Reading a nanobody interface on a RelE/ParE toxin, change by change

The surface this nanobody covers is made of helices and a neighbouring strand, where hydrophobic side chains lie among charged ones. It belongs to the target, a RelE/ParE family toxin from a type II toxin-antitoxin system of Acetobacterium wieringae, and the sequence may represent just one domain. All structures and shifts in binding described here come from a computer model that judges predicted interfaces, with nothing measured.

The target: MYKIEFYCDQNGKEPVLQYLEELACKNDKDSRIKLNKIRDYMKILKEHGTRAGEPYVKHIEGEIWELRPLRDRILFVGWDGNRFIWSYVKI

The starting nanobody: QVQLQESGGGLVQAGGSLRLSCAASGRTSKILSMGWFRQAPGTEREFVAAINVFFELEYYADSVKGRFTISIDKAKNTVYLQMNSLKPEDTAVYYCAASSKLGRGGSYDYWGQGTQVTVSS

Predicted starting complex, target first:
Amino acid sequence: MYKIEFYCDQNGKEPVLQYLEELACKNDKDSRIKLNKIRDYMKILKEHGTRAGEPYVKHIEGEIWELRPLRDRILFVGWDGNRFIWSYVKI
Amino acid sequence: QVQLQESGGGLVQAGGSLRLSCAASGRTSKILSMGWFRQAPGTEREFVAAINVFFELEYYADSVKGRFTISIDKAKNTVYLQMNSLKPEDTAVYYCAASSKLGRGGSYDYWGQGTQVTVSS
């Protein structure tokens, strides 16, 4: 299995984790569905890495990949030679 | 409220292994991460390992990486710490902690009473 981590900037901020916590704090079905979809994509990345291919993971540039588990959000991951770092959420 | 009960501590020889358990009860649906901390006499409590419940991502202090493994049984609301290749420096009271946050750092809202681990040379 591949290792996964959330990016933490020099000020201690973790943008992906913050987004996931916002979803977890909401008490509605839509947020739970979004969390479940993100978890499913994370499991695929853990088990197969980028070999999972589309529609799960798409190469962008260098060691940067995108995941589109949701219609309204893009998640970015980078490979640092040892683990996948989930670094950014774009609307 | 959430209650945490540790078990599995004890005396072990250096190089030996122990498995700690922490059973969560009460309003466990609000727990998003669980972890282990330890405190030796005369020191501050230090982070050992954590796991987020939903994603099952594991985090370790550098001092225990490769020797300790955290895992979770969601059906039992129980987290485990498998401690291998134990050293005298691992001697401490080990505390289970739980949080309503997903992150590895920061505040933990609930704490157990602790279980003593003693590693003899």
């Amino acid at each position: 299995m591949y290792k996964i981590e959330f990016y933490c900037d020099q000020n201690g901020k973790e943008p992906v984790l913050q987004y996931l916590e916002e979803l977890a704090c909401k008490n509605d079905k839509d947020s739970r569905i979004k969390l479940n979809k993100i978890r499913d994509y994370m499991k695929i990345l853990k088990e197969h890495g980028t070999r999972a291919g589309e529609p799960y993971v798409k190469h962008i540039e260098g060691e940067i990949w995108e995941l589109r588990p949701l219609r309204d959000r893009i998640l970015f991951v980078g490979w640092d030679g040892n683990r996948f770092i989930w670094s950014y959420v774009k609307i | 409220q959430v209650q945490l009960q540790e078990s599995g501590g004890g005396l072990v020889q250096a190089g030996g292994s122990l498995r700690l358990s922490c059973a969560a009860s009460g309003r466990t649906s609000k727990i998003l991460s669980m972890g282990w901390f330890r405190q030796a006499p005369g020191t501050e409590r230090e982070f050992v390992a954590a796991i987020n419940v939903f994603f099952e991502l594991e985090y370790y202090a550098d001092s225990v990486k490769g020797r300790f493994t955290i895992s979770i049984d969601k059906a039992k609301n129980t987290v485990y710490l498998q401690m291998n290749s134990l050293k005298p420096e691992d001697t401490a009271v080990y505390y289970c902690a739980a949080s309503s946050k997903l992150g590895r750092g920061g505040s933990y809202d609930y704490w157990g009473q602790g279980t003593q681990v003693t590693v003899s040379s």

Residues are numbered sequentially along each chain, without an antibody numbering scheme. In the binder's CDR2, F54 and F55 rest on the target's helices, and L57 reaches from helix to strand. In CDR3, K101 and L102 meet the helical stretch around target E21, while R104 pairs with target E5. Each mutant is built on the best design so far, called the reference, which is initially the starting nanobody.

What happens when the binder takes F54Q/F55Y/G103V? The mutant comes out behind in the prediction. In the reference, F54 lies against target L35, N36 and R39, F55 against L20, I38, R39 and M42, and G103 only grazes L17 and E21. The mutant has no reliable pose from which to read new contacts. Adding polar groups at a largely hydrophobic patch is a plausible cost, though the three changes cannot be separated.

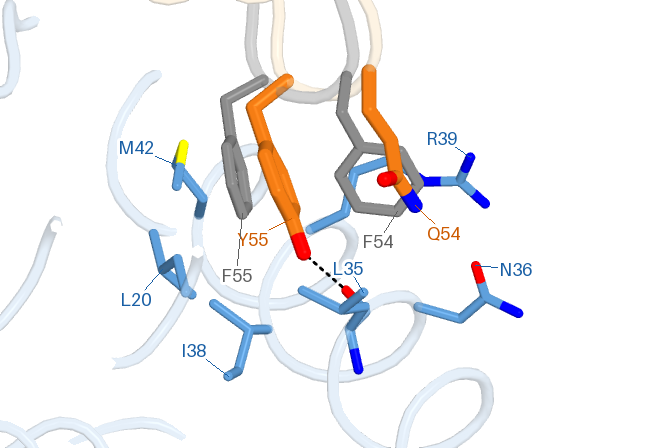
Binder changes F54Q and F55Y are shown with old side chains in gray and new ones in orange, near target L20, L35, R39 and M42 in blue. Here and below, any dashes link polar atoms that lie close in one sampled model; only those that persist from model to model count as bonds in the text.

How does S33N/L57I/D109Q fare? It is predicted to be harmless, with no real gain, so the reference stays. Binder positions 33 and 109 make no lasting contact before or after. I57 keeps leucine's hold on target I4, F6 and M42 but loses K46, which now forms backbone hydrogen bonds with binder F55 and E56. Elsewhere, F55 gains target L35, binder K74 is no longer close to the like-charged target R39, and the R104 salt bridge disappears. These shifts may roughly cancel.

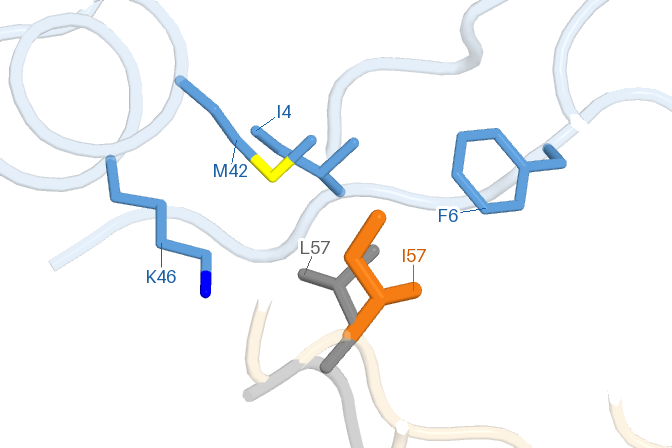
Binder change L57I is shown beside target I4, F6, M42 and K46.

Does G103S, in CDR3, make a difference? The prediction is essentially level, and the change is not kept. Serine brushes target L17 and E21 as lightly as glycine does, which suggests room for a small side chain but little for it to do.

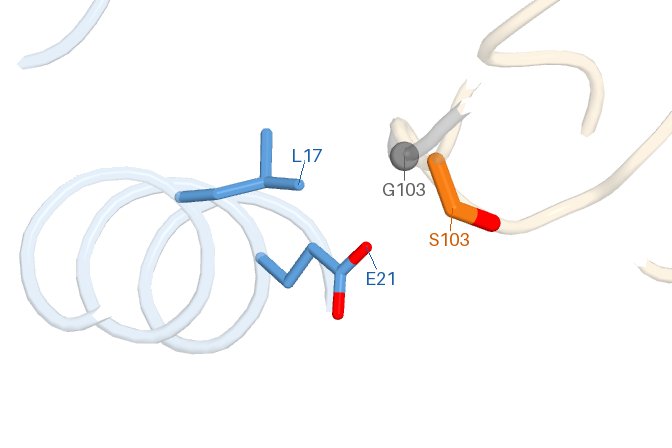
Binder change G103S is shown with target L17 and E21.

What about L57S/Y59F/R104K? This combination is predicted to weaken binding, and the model cannot place it confidently. Serine is too short and polar to replace binder L57 against target I4, F6 and M42. Phenylalanine removes the hydroxyl from Y59, which skims target E5 and F6, and lysine keeps the charge of R104 while altering its reach toward E5. Any of these could contribute.

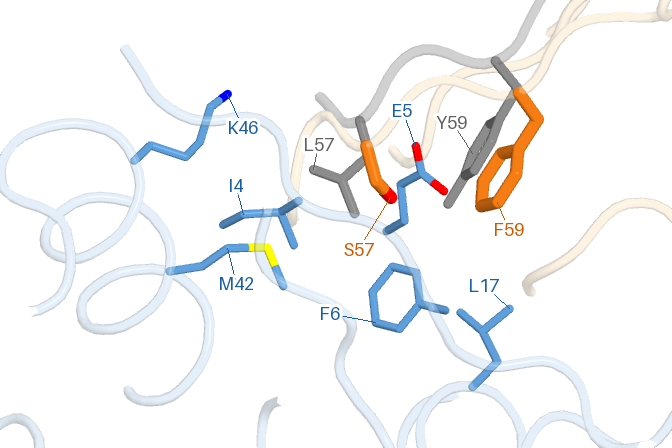
Binder changes L57S and Y59F are shown near target I4, E5, F6 and M42.

Where does L57R/L102K/R104P land? It falls behind the reference in the prediction, with no dependable pose. Binder L102 normally nestles against target L17, L20 and E21, so both replaced leucines give up hydrophobic packing for a positive charge that may be costly to bury. Proline also removes the partner of target E5 and constrains CDR3. The loss belongs to the set as a whole.

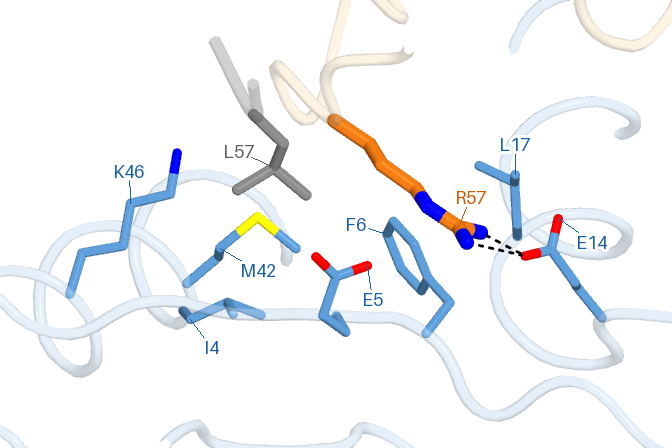
Binder change L57R is shown among target I4, F6, M42 and K46.

Does I31T, in CDR1, matter? It is predicted to be harmless but no improvement, and the reference is unchanged. Neither isoleucine nor threonine steadily touches the target, which probably explains why the added polarity goes unnoticed.

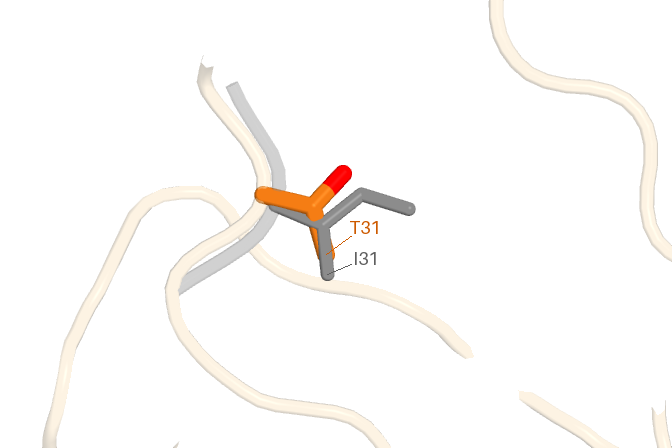
Binder change I31T is shown with no target residue near enough to draw.

What does Y59F do on its own? The prediction has it weakening binding. Binder Y59 makes only glancing contact with target E5 and F6, yet without its hydroxyl the model finds no convincing pose. Those light contacts do not explain the loss, although a polar role beside the strand is possible. This change may also account for some of the setback with L57S/Y59F/R104K.

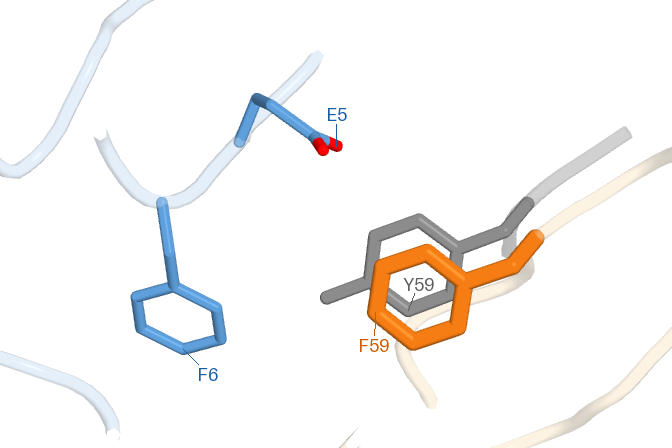
Binder change Y59F is shown next to target E5 and F6.

And F55N alone? This mutant is predicted to be harmful, and its placement becomes uncertain. The binder's phenylalanine covers target L20, I38, M42 and R39, whose long side chain offers a nonpolar flank. A small, polar asparagine presumably cannot fill that space, so this single change points to F55 as an anchor.

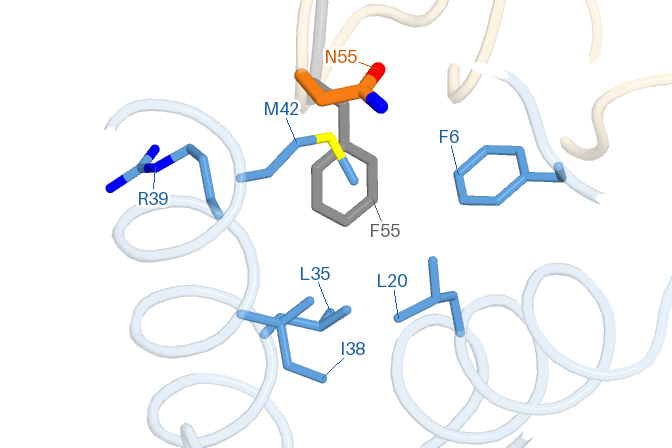
Binder change F55N, overlaid on the reference pose, is shown with target L20, I38, R39 and M42.

What follows from R104W? Binding is predicted to weaken, and no trustworthy pose emerges. Tryptophan puts a bulky, neutral ring where the binder's arginine forms a salt bridge with target E5. Since S33N/L57I/D109Q loses that bridge without an overall penalty, the ring's bulk may matter along with the missing charge.

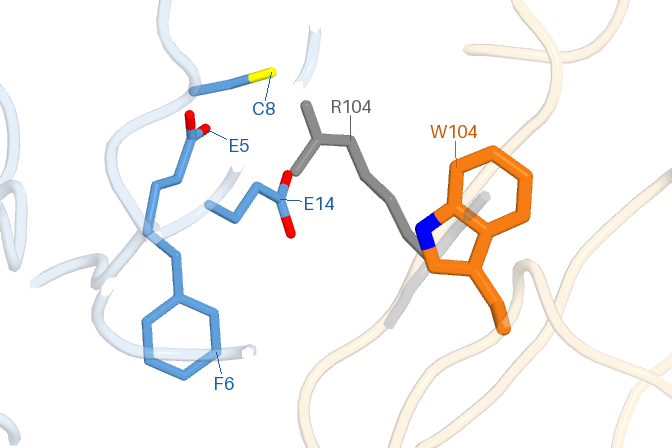
Binder change R104W is shown near target E5, F6, C8 and E14.

How does the binder respond to L32Y/F54V/Y59F? It comes out behind in the prediction, again without a settled pose. Tyrosine enlarges the CDR1 residue that touches target A24, while valine shrinks the one spanning target L35, N36 and R39. Because Y59F is already unfavorable alone, this mutant says little about the other two changes.

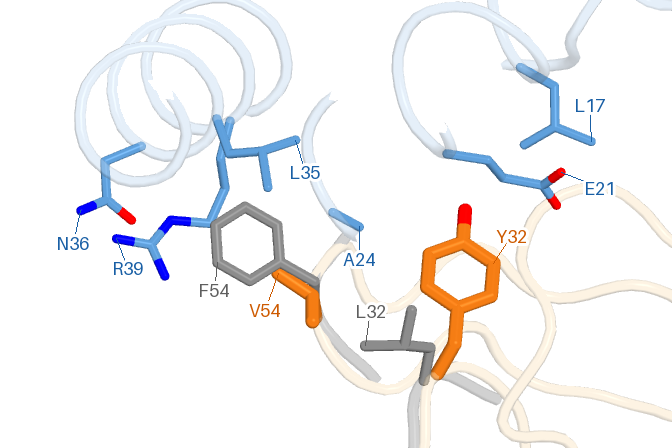
Binder changes F54V and L32Y, overlaid on the reference pose, are shown with target A24, L35, N36 and R39.

What comes of L32I/N52I/E56D? The mutant roughly ties with the reference in the prediction and is set aside. Binder I32 loses leucine's contact with target A24, while I52 just reaches target F6, where asparagine has no steady contact. D56 makes a backbone hydrogen bond with target K46, which E56 only brushes. Small gains may offset a small loss.

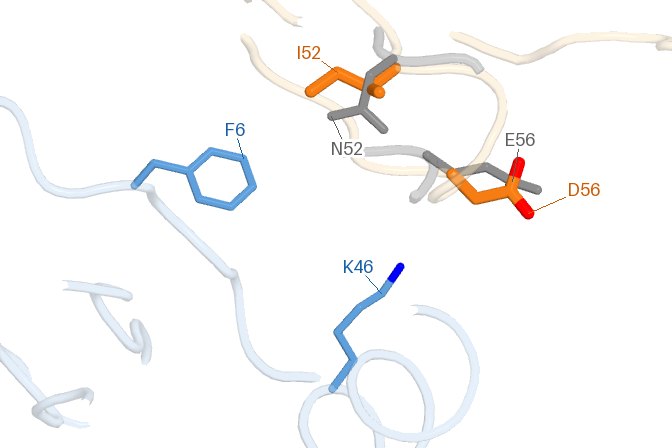
Binder changes E56D and N52I are shown with target F6 and K46.

Does L102M alter the picture? It is predicted to strengthen binding and becomes the new reference. Like leucine, the binder's methionine sits against target L17, L20 and E21 and keeps the backbone hydrogen bond to E21. The unchanged partners do not explain the gain, though a longer, more flexible hydrophobic chain may fit the helix surface more snugly.

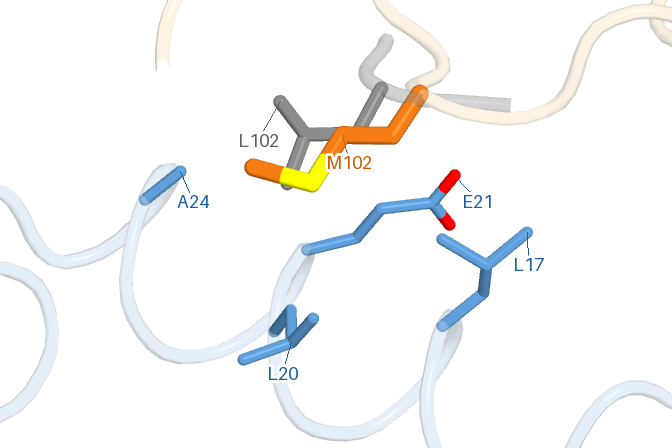
Binder change L102M is shown against target L17, L20, E21 and A24.

With M102 in place, what does F54L do? It is predicted to be harmful and is dropped. In this reference, binder F54 spreads across target R32, L35, N36 and R39, whereas leucine reaches only L35. Being hydrophobic seems insufficient here, and the broad, flat ring is probably what spans the site.

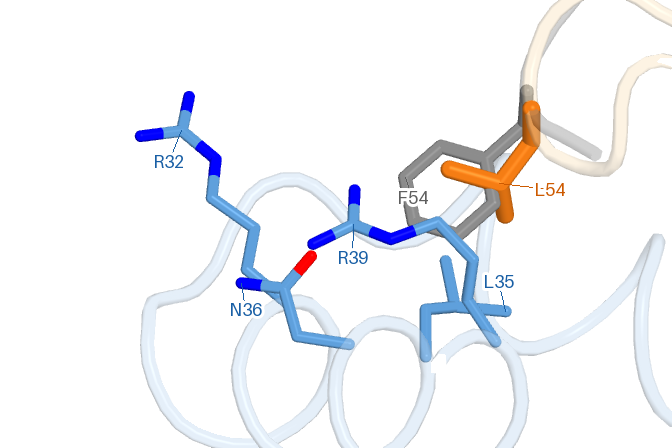
Binder change F54L is shown with target R32, L35, N36 and R39.

How does L32Y/K101H/G103R compare? It comes out ahead in the prediction, and all three changes join M102 in the reference. Binder Y32 keeps the contact with target A24. H101 lies against target E21 as lysine does and adds a hydrogen bond to it, while R103 presses on target L17, which glycine hardly reaches. Binder F55 also gains a backbone hydrogen bond with target K46, although L57 loses its packing on K46 and M102 its packing on E21. The added contacts may outweigh those lost, but no single change can take the credit.

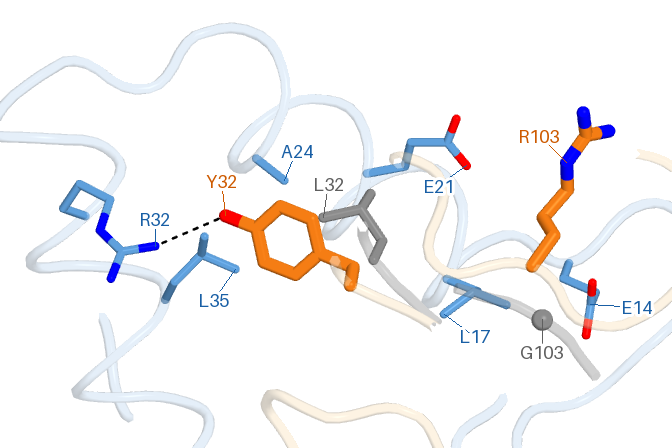
Binder changes G103R and L32Y are shown near target L17, E21 and A24.

What is the effect of F55W/L57Y/R103Y? The mutant falls far behind in the prediction, with no credible pose, and is discarded. Binder F55 already fits against target L20, I38, R39 and M42, and L57 against I4, F6 and M42. Enlarging both could crowd them around M42, while tyrosine at 103 replaces a flexible chain on target L17 with a rigid ring. Crowding is only an inference, and the changes are not tested singly.

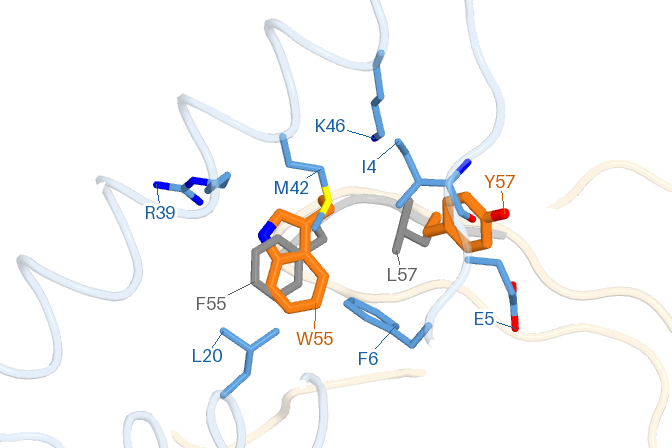
Binder changes F55W and L57Y, overlaid on the reference pose, are shown with target I4, F6, L20 and M42.

What does N52L bring to CDR2? It is predicted to be helpful and is carried forward. Leucine lightly touches target F6, where asparagine has no lasting contact. Binder L57 regains target K46, and Y59 now hydrogen-bonds to the backbone of target I4, while F55 loses I38 and R103 loses L17. The gain may reflect a resettling of the loop against the strand more than the faint new contact, since isoleucine also reaches F6 in a mutant that merely ties.

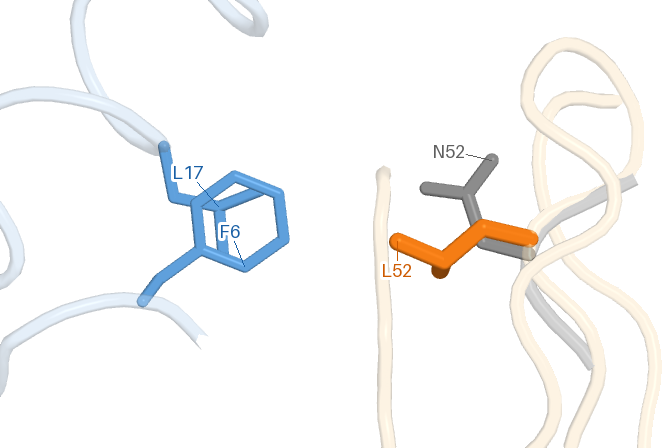
Binder change N52L is shown near target F6 and L17.

The best design overall carries L32Y/N52L/K101H/L102M/G103R. It comes out far ahead of the start in the prediction, with moderate confidence in its modelled interface.

Its sequence: QVQLQESGGGLVQAGGSLRLSCAASGRTSKIYSMGWFRQAPGTEREFVAAILVFFELEYYADSVKGRFTISIDKAKNTVYLQMNSLKPEDTAVYYCAASSHMRRGGSYDYWGQGTQVTVSS

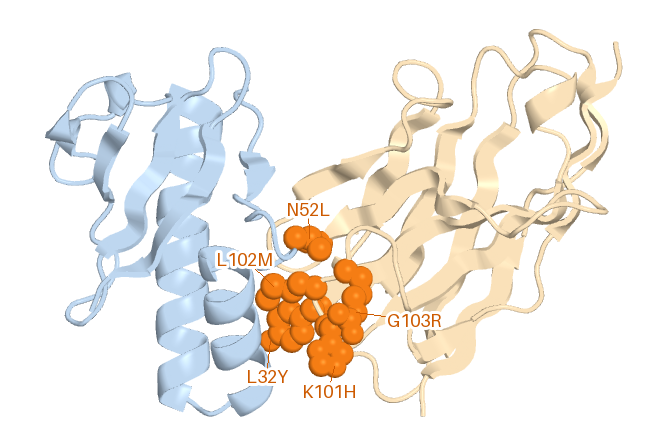
The whole final complex shows the target in pale blue and the binder in pale orange, with side chains that differ from the start as orange spheres.

For this target, the predictions favor a hydrophobic core supplied by the binder's CDR2: phenylalanine at 54 across target L35, N36 and R39, phenylalanine at 55 on L20, R39 and M42, and an aliphatic residue such as leucine at 57 on I4, F6 and M42. Near the strand they favor leucine at binder 52 and tyrosine at 59, whose hydroxyl may serve the bond to the target's I4 backbone.

In CDR3 they favor methionine at 102 on target L17 and L20, with its backbone bonded to E21, and arginine at 104, which ends up paired with target E5 and E14. Binder H101, hydrogen-bonded to target E21, is supported only as a group with Y32 and R103. The predictions argue against shrinking either phenylalanine, removing the Y59 hydroxyl or putting tryptophan at 104. Less firmly, since the evidence comes from combined changes, they also discourage polar or charged residues at 57 and 102 and larger rings at 55 and 57.